The starting design is a helical minibinder of 68 residues that lies against its target, a CBM11 domain-containing protein, using its N-terminal loop and first helix.

Starting design: MEDEFYSGYDIAFLALVHMFAPAVSEGNEKLVEKLREEMKKLKEKGSSRVKEEAFEEFKRLVEIIREK

Target: MSKFNYSILVLGITLGLGLWSCGGNSSAKKSENVFLNDFETLYGFNDKVDKGKAYSGECYYTIDSTIEYSTGFIKKFGKISSKKYSKVKFSAFVLLPSVATSVDMVIQVWDAKVNPIKVLSSPISGQLGINKWVEVSLELPLANLYGPDNDVRCFFFNANRNQLFVDDFKVEFFE

Predicted complex (target, then binder):
């Protein structure tokens, strides 16, 4: 019942029962190790947001043939926390409109000299389900990658210009 | 939350900018020319959607490399 994300912004939804089973929350609440973009607030980086039957709320992000890189997360480790994290998890809910989808989840780590020192990617499989919201995730151990001036980047990569809908874009760090 | 999330235009732009410096350093003139073309197209298409921080990084790298 610690789902505060939507009830703060929406009049008459604050019932406090089991509707929300979601994790990290809206702009009204911050956590040093959890970063969530639920696409409900009109920020400049939410540039491909549509309104409709989203996983959460009313809005979702659209990847289509016009873009190769989705909205993404970038942060230097030293700007996240004074803690040294051992793992990062990138997750989201996605909706695939067809089995012929070739969109990758990507986690990268870049050093202070702007070199990519780690690239991990995983294609999203149509076998997870079509025309329904399913959760996808990718994890990266940070041992030997951690440095305060290194940054981690998380995004979807759409080299083949396919379509994919995204909601609740989340990045979590673990000690 | 706002300062750690970037648009798709930001992500694409930064990817190109960060490939540019090594290409110049290695003397790969063909790749440098290609990267200049792609960065220009992307900047023109997404200039109002690219975060100021991404443009500042681009300016910084161009000043370091300059010429060519």
């Amino acid at each position: 019942m610690s789902k505060f994300n939507y009830s703060i912004l929406v009049l008459g939804i604050t019932l406090g029962l089991g509707l929300w089973s979601c994790g990290g929350n809206s702009s009204a609440k911050k956590s040093e190790n959890v970063f969530l973009n639920d696409f409900e607030t009109l920020y400049g980086f939410n540039d491909k947001v549509d309104k409709g039957k989203a996983y959460s709320g009313e809005c979702y992000y659209t990847i289509d043939s016009t873009i190769e890189y989705s909205t993404g997360f970038i942060k230097k480790f030293g700007k996240i926390s004074s803690k040294k994290y051992s793992k990062v998890k990138f997750s989201a809910f996605v909706l695939l409109p067809s089995v012929a989808t070739s969109v990758d989840m990507v986690i990268q780590v870049w050093d202070a000299k702007v070199n990519p020192i780690k690239v991990l990617s995983s294609p999203i499989s149509g076998q997870l389900g079509i025309n329904k919201w399913v959760e996808v995730s990718l994890e990266l151990p940070l041992a030997n990658l951690y440095g305060p001036d290194n940054d981690v980047r998380c995004f979807f990569f759409n080299a083949n210009r396919n379509q994919l809908f995204v909601d609740d874009f989340k990045v979590e760090f673990f000690e | 939350m706002e300062d750690e999330f970037y648009s798709g235009y930001d992500i694409a732009f930064l990817a190109l900018v960060h490939m540019f410096a090594p290409a110049v350093s290695e003397g790969n003139e063909k790749l440098v020319e290609k990267l200049r073309e792609e960065m220009k197209k992307l900047k023109e298409k997404g200039s109002s959607r690219v975060k100021e921080e991404a443009f500042e990084e681009f300016k910084r790298l161009v000043e370091i490399i300059r010429e060519k």

In the binder's loop, Phe5 sits among the target's Phe35, Leu36, Asn37, Phe45, Phe73 and Phe169, while Glu4 and Tyr6 form backbone hydrogen bonds with target Ile74 and Gly72. Along the helix, binder Ile11 meets target Tyr69, Gly72, Ile74 and Phe155, and binder His18 rests on target Trp110. None of these binders has been made or assayed; all structures and outcomes are computed. Every mutation is in the binder, and each variant is compared with the baseline, the best design so far.

Problem: How does predicted binding shift, if at all, with tryptophan in place of Phe5, methionine in place of Ile11 and lysine in place of Ala21?

Solution: It shifts upward, and this variant becomes the baseline. Trp5 brings a larger ring to the same mostly hydrophobic pocket, Met11 gives up target Tyr69 but keeps its other partners, and Lys21 adds a hydrogen bond to target Asn115. Fuller packing or the new bond may help, but no mutation can be credited alone.

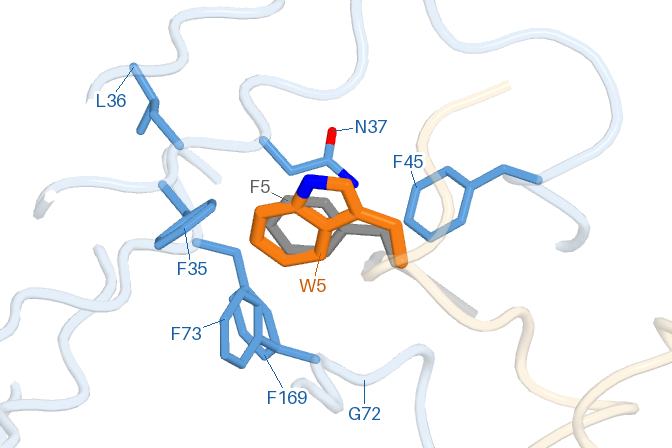
Tryptophan (orange) in place of Phe5 (gray), among target residues (blue) including Phe35, Phe73 and Phe169. In every panel, a dashed line is a polar contact in that particular model; the text follows the consensus of the predictions, so the two can differ.

Problem: How should a variant with leucine in place of Trp5, lysine in place of Met11 and leucine in place of Ala15 rank against the baseline?

Solution: Far below it in predicted binding, with no reliable placement on the target. Plausibly, leucine underfills the aromatic pocket, lysine puts a charge against target Ile74 and Phe155, or Leu15 crowds target Tyr69.

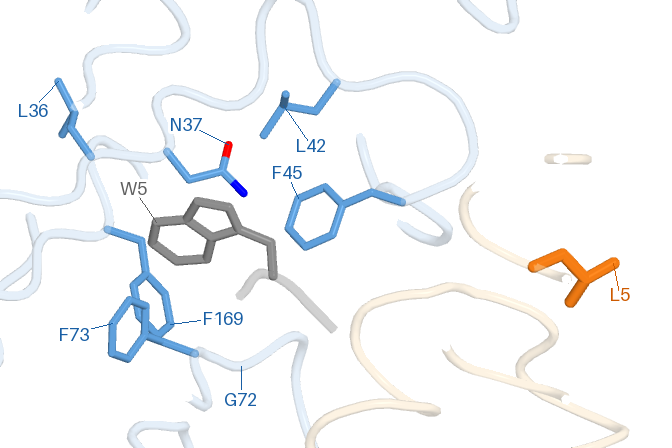
Leucine in place of Trp5, overlaid on the earlier pose near target Leu36, Phe73 and Phe169.

Problem: Does glutamate in place of Asp3 improve predicted binding?

Solution: No, it is roughly neutral and is not kept. Either acid forms a salt bridge with target Lys75, so the extra length seems to add little.

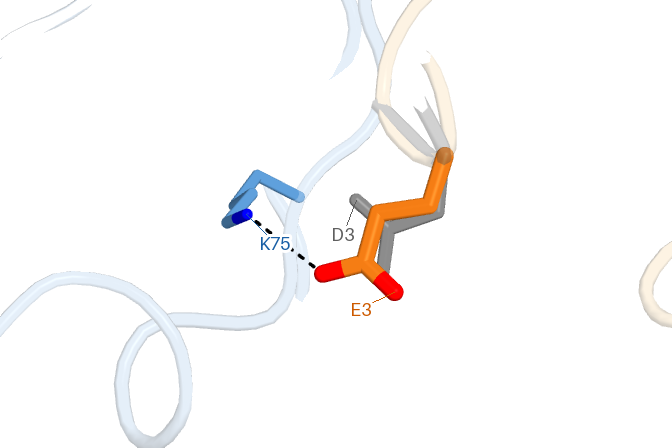
Glutamate in place of Asp3, beside target Lys75.

Problem: Does modelled binding shift with serine in place of Glu2?

Solution: It hardly shifts, and the baseline stands. The salt bridge to target Lys30 disappears, as does binder Glu57's packing on target Val114, suggesting that neither is essential here.

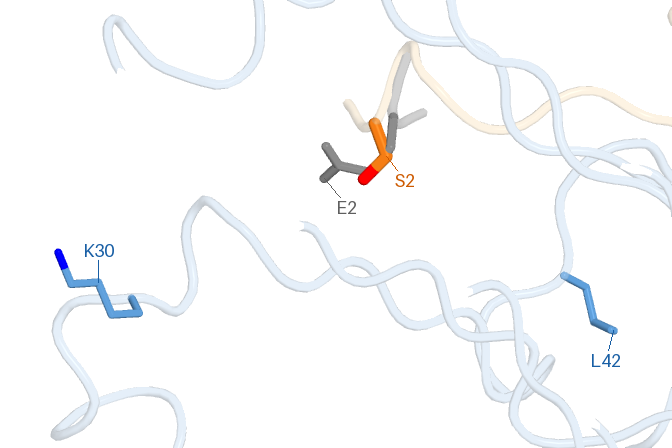
Serine in place of Glu2, near target Lys30 and Leu42.

Problem: Where does valine in place of Leu61 rank against the baseline?

Solution: Above it in predicted binding, so valine is carried forward. Both side chains reach from the third helix to target Val114. The shorter one may fit more comfortably, though the unchanged contact does not explain the gain.

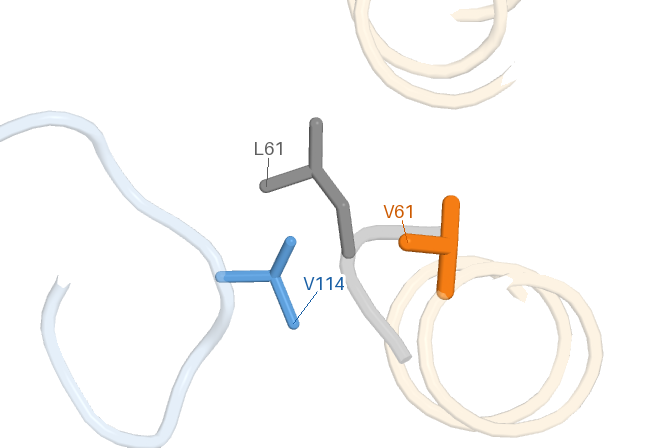
Valine in place of Leu61, beside target Val114.

Problem: Do tyrosine in place of His18 and glutamate in place of Val50 improve binding?

Solution: No, they are predicted to weaken it. Tyr18 keeps histidine's contact with target Trp110 and hydrogen bond to target Arg153, and adds packing on that arginine and target Val114. Position 50 stays off the interface. The binder shifts, bringing its Ala12 against target Tyr69 and its Lys21 against target Lys113 and Val114, while its Glu57 leaves target Val114, Asp151 and Arg153. The larger ring may force this move, at the cost of the salt bridge to Arg153.

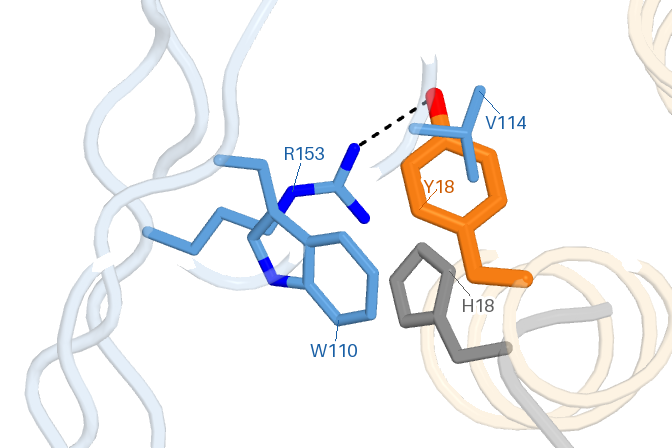
Tyrosine in place of His18, with target Trp110, Val114 and Arg153.

Problem: How does binding respond to arginine in place of Tyr6, glutamate in place of Ser7, methionine in place of Lys34 and phenylalanine in place of Val61?

Solution: The prediction shifts sharply downward, and no dependable pose emerges. In the baseline, Tyr6 lies on target Ile74 and bonds through its backbone to target Thr71 and Gly72, Ser7 grazes target Ser70 and Thr71, and Lys34 has no steady partner. Disturbing that loop with charges, or pushing a bulky ring against target Val114, could be responsible.

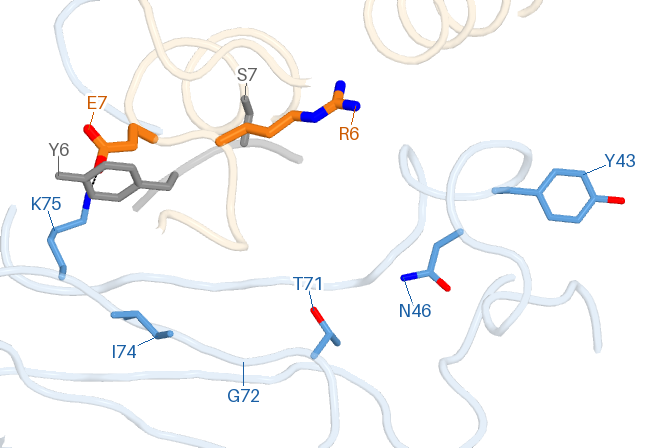
Arginine in place of Tyr6 and glutamate in place of Ser7, near target Thr71, Gly72 and Ile74.

Problem: How does a variant rank with serine in place of Glu2, glutamate in place of Asp3, glutamate in place of Ser25 and glutamine in place of Lys68?

Solution: Above the baseline in computed binding, and all four mutations are kept. Position 2 brushes target Leu42 before and after, position 3 keeps its salt bridge to target Lys75, and binder Glu4 stops packing against that lysine. Positions 25 and 68 make no lasting contact. The first two mutations are each neutral on an earlier baseline, and the contacts leave this gain unexplained.

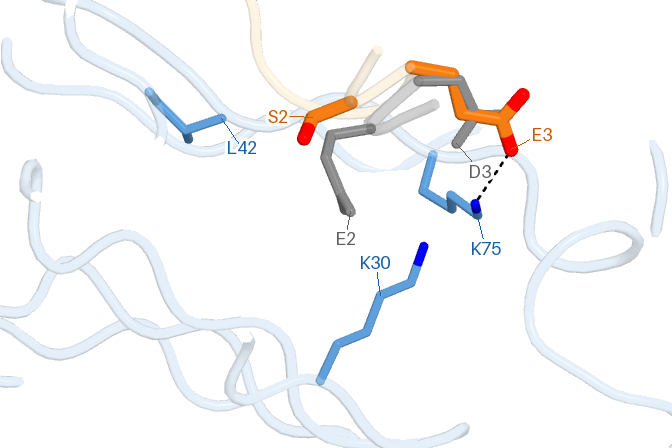
Serine in place of Glu2 and glutamate in place of Asp3, with target Lys30, Leu42 and Lys75.

Problem: Does methionine in place of Leu35 improve binding?

Solution: No, predicted binding is much worse. Neither residue, in the second helix, steadily touches the target, so the contacts offer no reason. A change in the binder's own packing is one possibility.

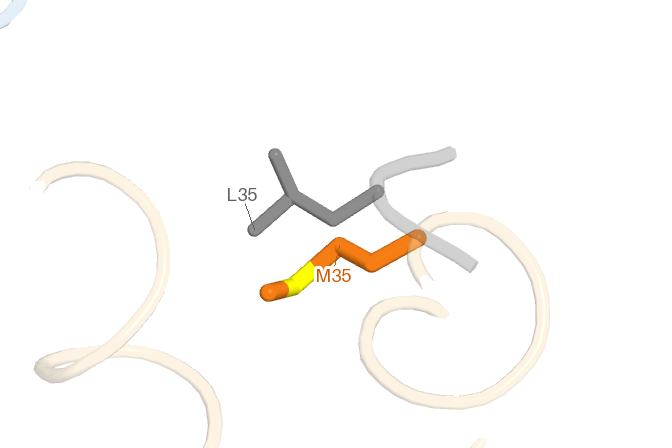
Methionine in place of Leu35, with the old binder overlaid on the new pose and no target residue nearby.

Problem: Which way, if any, does binding move with arginine in place of Tyr9, isoleucine in place of Leu31, lysine in place of Leu42 and serine in place of Ile64?

Solution: Steeply downward, by prediction. Position 9 trades a faint contact with target Leu11 for one with target Asp47, position 31 loses target Phe4, and Ser64 still meets target Lys113. The pose changes, setting binder Ala12 against target Tyr69. Position 42 stays off the interface, but a charge replacing leucine might unsettle the helices. The causes cannot be separated.

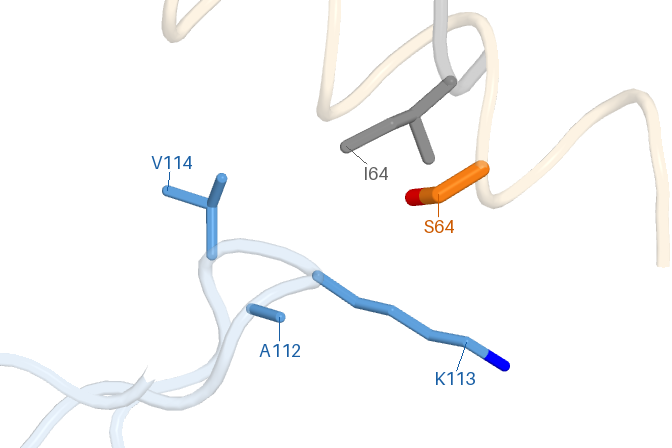
Serine in place of Ile64, near target Ala112, Lys113 and Val114.

Problem: Where do serine in place of Met1 and alanine in place of Val32 put the design?

Solution: Above the baseline in predicted binding, and both carry forward. Ser1 lightly touches target Lys30, where methionine has no steady partner, and position 32 remains out of contact. So small a change does not clearly account for the gain.

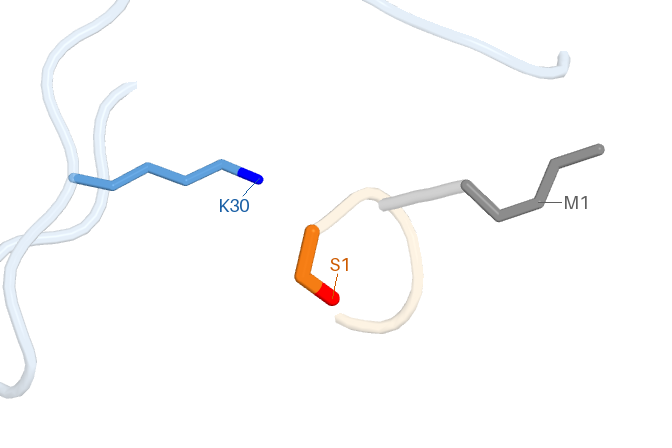
Serine in place of Met1 near target Lys30, with the old binder overlaid on the new pose.

Problem: Do glycine in place of Ser1 and lysine in place of Ala15 improve modelled binding?

Solution: No, they are roughly neutral, and neither is kept. Gly1 skims target Tyr43 as well as Lys30, and Lys15 rests on target Tyr69 as alanine does. Binder Arg49 gains a salt bridge to target Asp47, without evident net benefit.

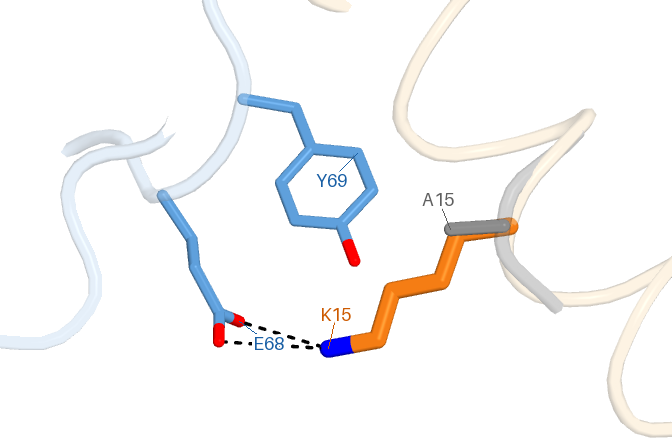
Lysine in place of Ala15, beside target Glu68 and Tyr69.

Problem: How does predicted binding shift, if at all, with glutamate in place of Ser2 and glutamine in place of Glu4?

Solution: It stays about the same, so the baseline holds. Position 2 lies against target Tyr43 either way. Gln4 loses the salt bridge to target Lys75 but retains the packing on target Phe35 and Phe73 and the backbone bond to target Ile74, which may matter more than its charge.

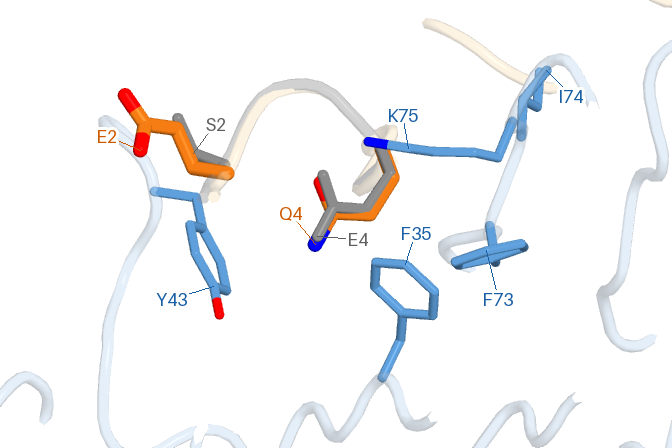
Glutamine in place of Glu4 and glutamate in place of Ser2, with target Phe35, Tyr43, Phe73 and Lys75.

Problem: How should phenylalanine in place of Tyr6, with tyrosine in place of Arg60, be ranked?

Solution: Level with the baseline in predicted binding, and the pair is not adopted. Phe6 preserves the backbone bonds and the packing on target Ile74, so the hydroxyl appears dispensable. Where Arg60 only grazes target Ala112 and Val114, Tyr60 hydrogen-bonds to the former's backbone and packs against the latter. Binder Trp5 also picks up target Phe45, yet the added contacts bring no overall gain.

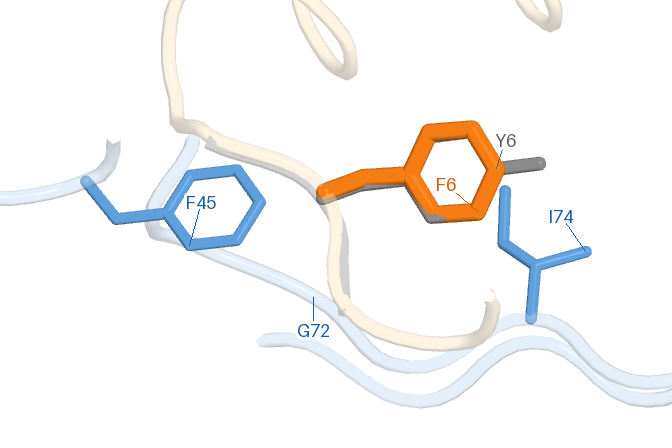
Phenylalanine in place of Tyr6, with target Phe45, Gly72 and Ile74.

Problem: Does binding improve with leucine in place of Ser1, proline in place of Ala12, asparagine in place of His18 and lysine in place of Glu57?

Solution: No, it is predicted to be far worse, and the binder's placement becomes uncertain. Ser1 and Ala12 have only glancing contacts to lose, with target Lys30 and Tyr69, but proline may break the first helix. Asn18 lacks a ring to lay on target Trp110, and Lys57 could repel target Arg153, glutamate's salt-bridge partner. Any of these might contribute.

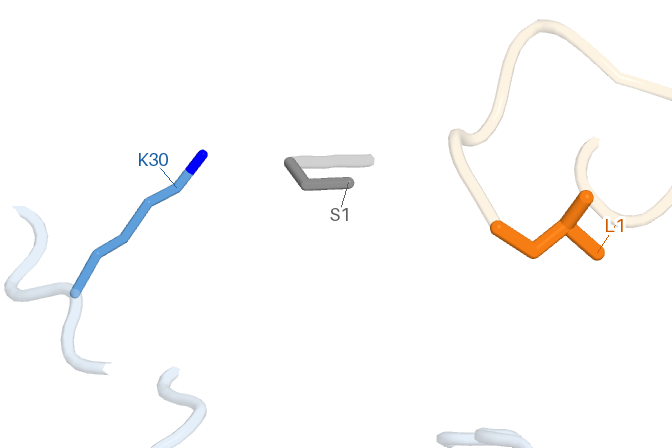
Leucine in place of Ser1, overlaid on the earlier pose near target Lys30.

Problem: How does binding shift, if at all, with glutamine in place of Ser1, phenylalanine in place of Trp5, glutamate in place of Lys30 and glutamate in place of Ile64?

Solution: The prediction shifts downward. Gln1 brushes target Phe45 instead of target Lys30, Phe5 keeps the pocket contacts and adds target Tyr43, binder position 30 stays out of contact, and Glu64 still lies against target Lys113. Binder Glu3 loses its salt bridge to target Lys75. That loss or the smaller ring could matter, but neither is isolated.

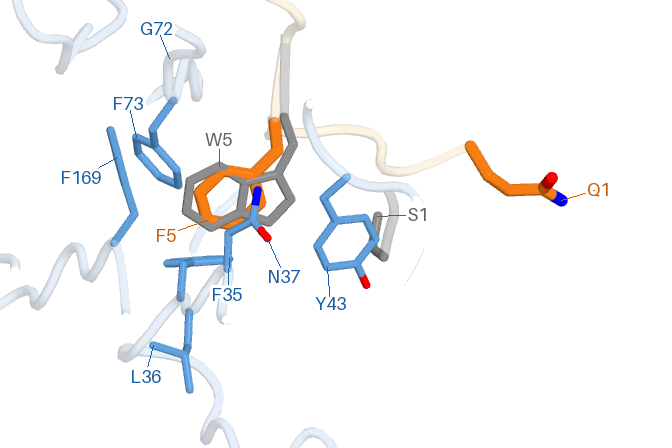
Phenylalanine in place of Trp5 and glutamine in place of Ser1, with target Phe35, Tyr43, Phe73 and Phe169.

The best design overall is the baseline that gains Ser1 and Ala32, and it is predicted to bind far better than the start. It also carries Ser2, Glu3, Trp5, Met11, Lys21, Glu25, Val61 and Gln68.

Final design: SSEEWYSGYDMAFLALVHMFKPAVEEGNEKLAEKLREEMKKLKEKGSSRVKEEAFEEFKRVVEIIREQ

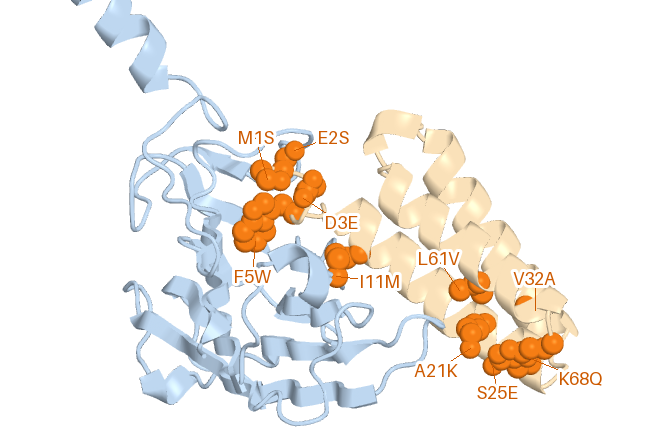
The final complex, with the target in pale blue, the binder in pale orange and side chains that differ from the start as orange spheres.

The predictions favor a binder whose loop pairs, through the backbone of positions 4 and 6, with target Ile74 and Gly72, and sets a large aromatic residue at position 5 among target Phe35, Leu36, Phe73 and Phe169. Tyrosine or phenylalanine serves at position 6, and either acid at position 3 reaches target Lys75. On the binder's first helix, the favored combination is methionine at 11 against target Ile74 and Phe155, histidine at 18 by target Trp110 and Arg153, and lysine at 21 bonding to target Asn115. On the third, valine at 61 outranks leucine against target Val114, while Glu57 pairs with target Arg153 and Ile64 lies on target Lys113.

The predictions disfavor variants that shrink position 5, charge positions 6, 7 or 11, put proline in the first helix, replace His18, reverse the charge at 57 or place a bulky ring at 61, although each of these warnings comes from combined mutations. Leu35 is best left alone: even without a steady target contact, a conservative mutation there sharply lowers predicted binding.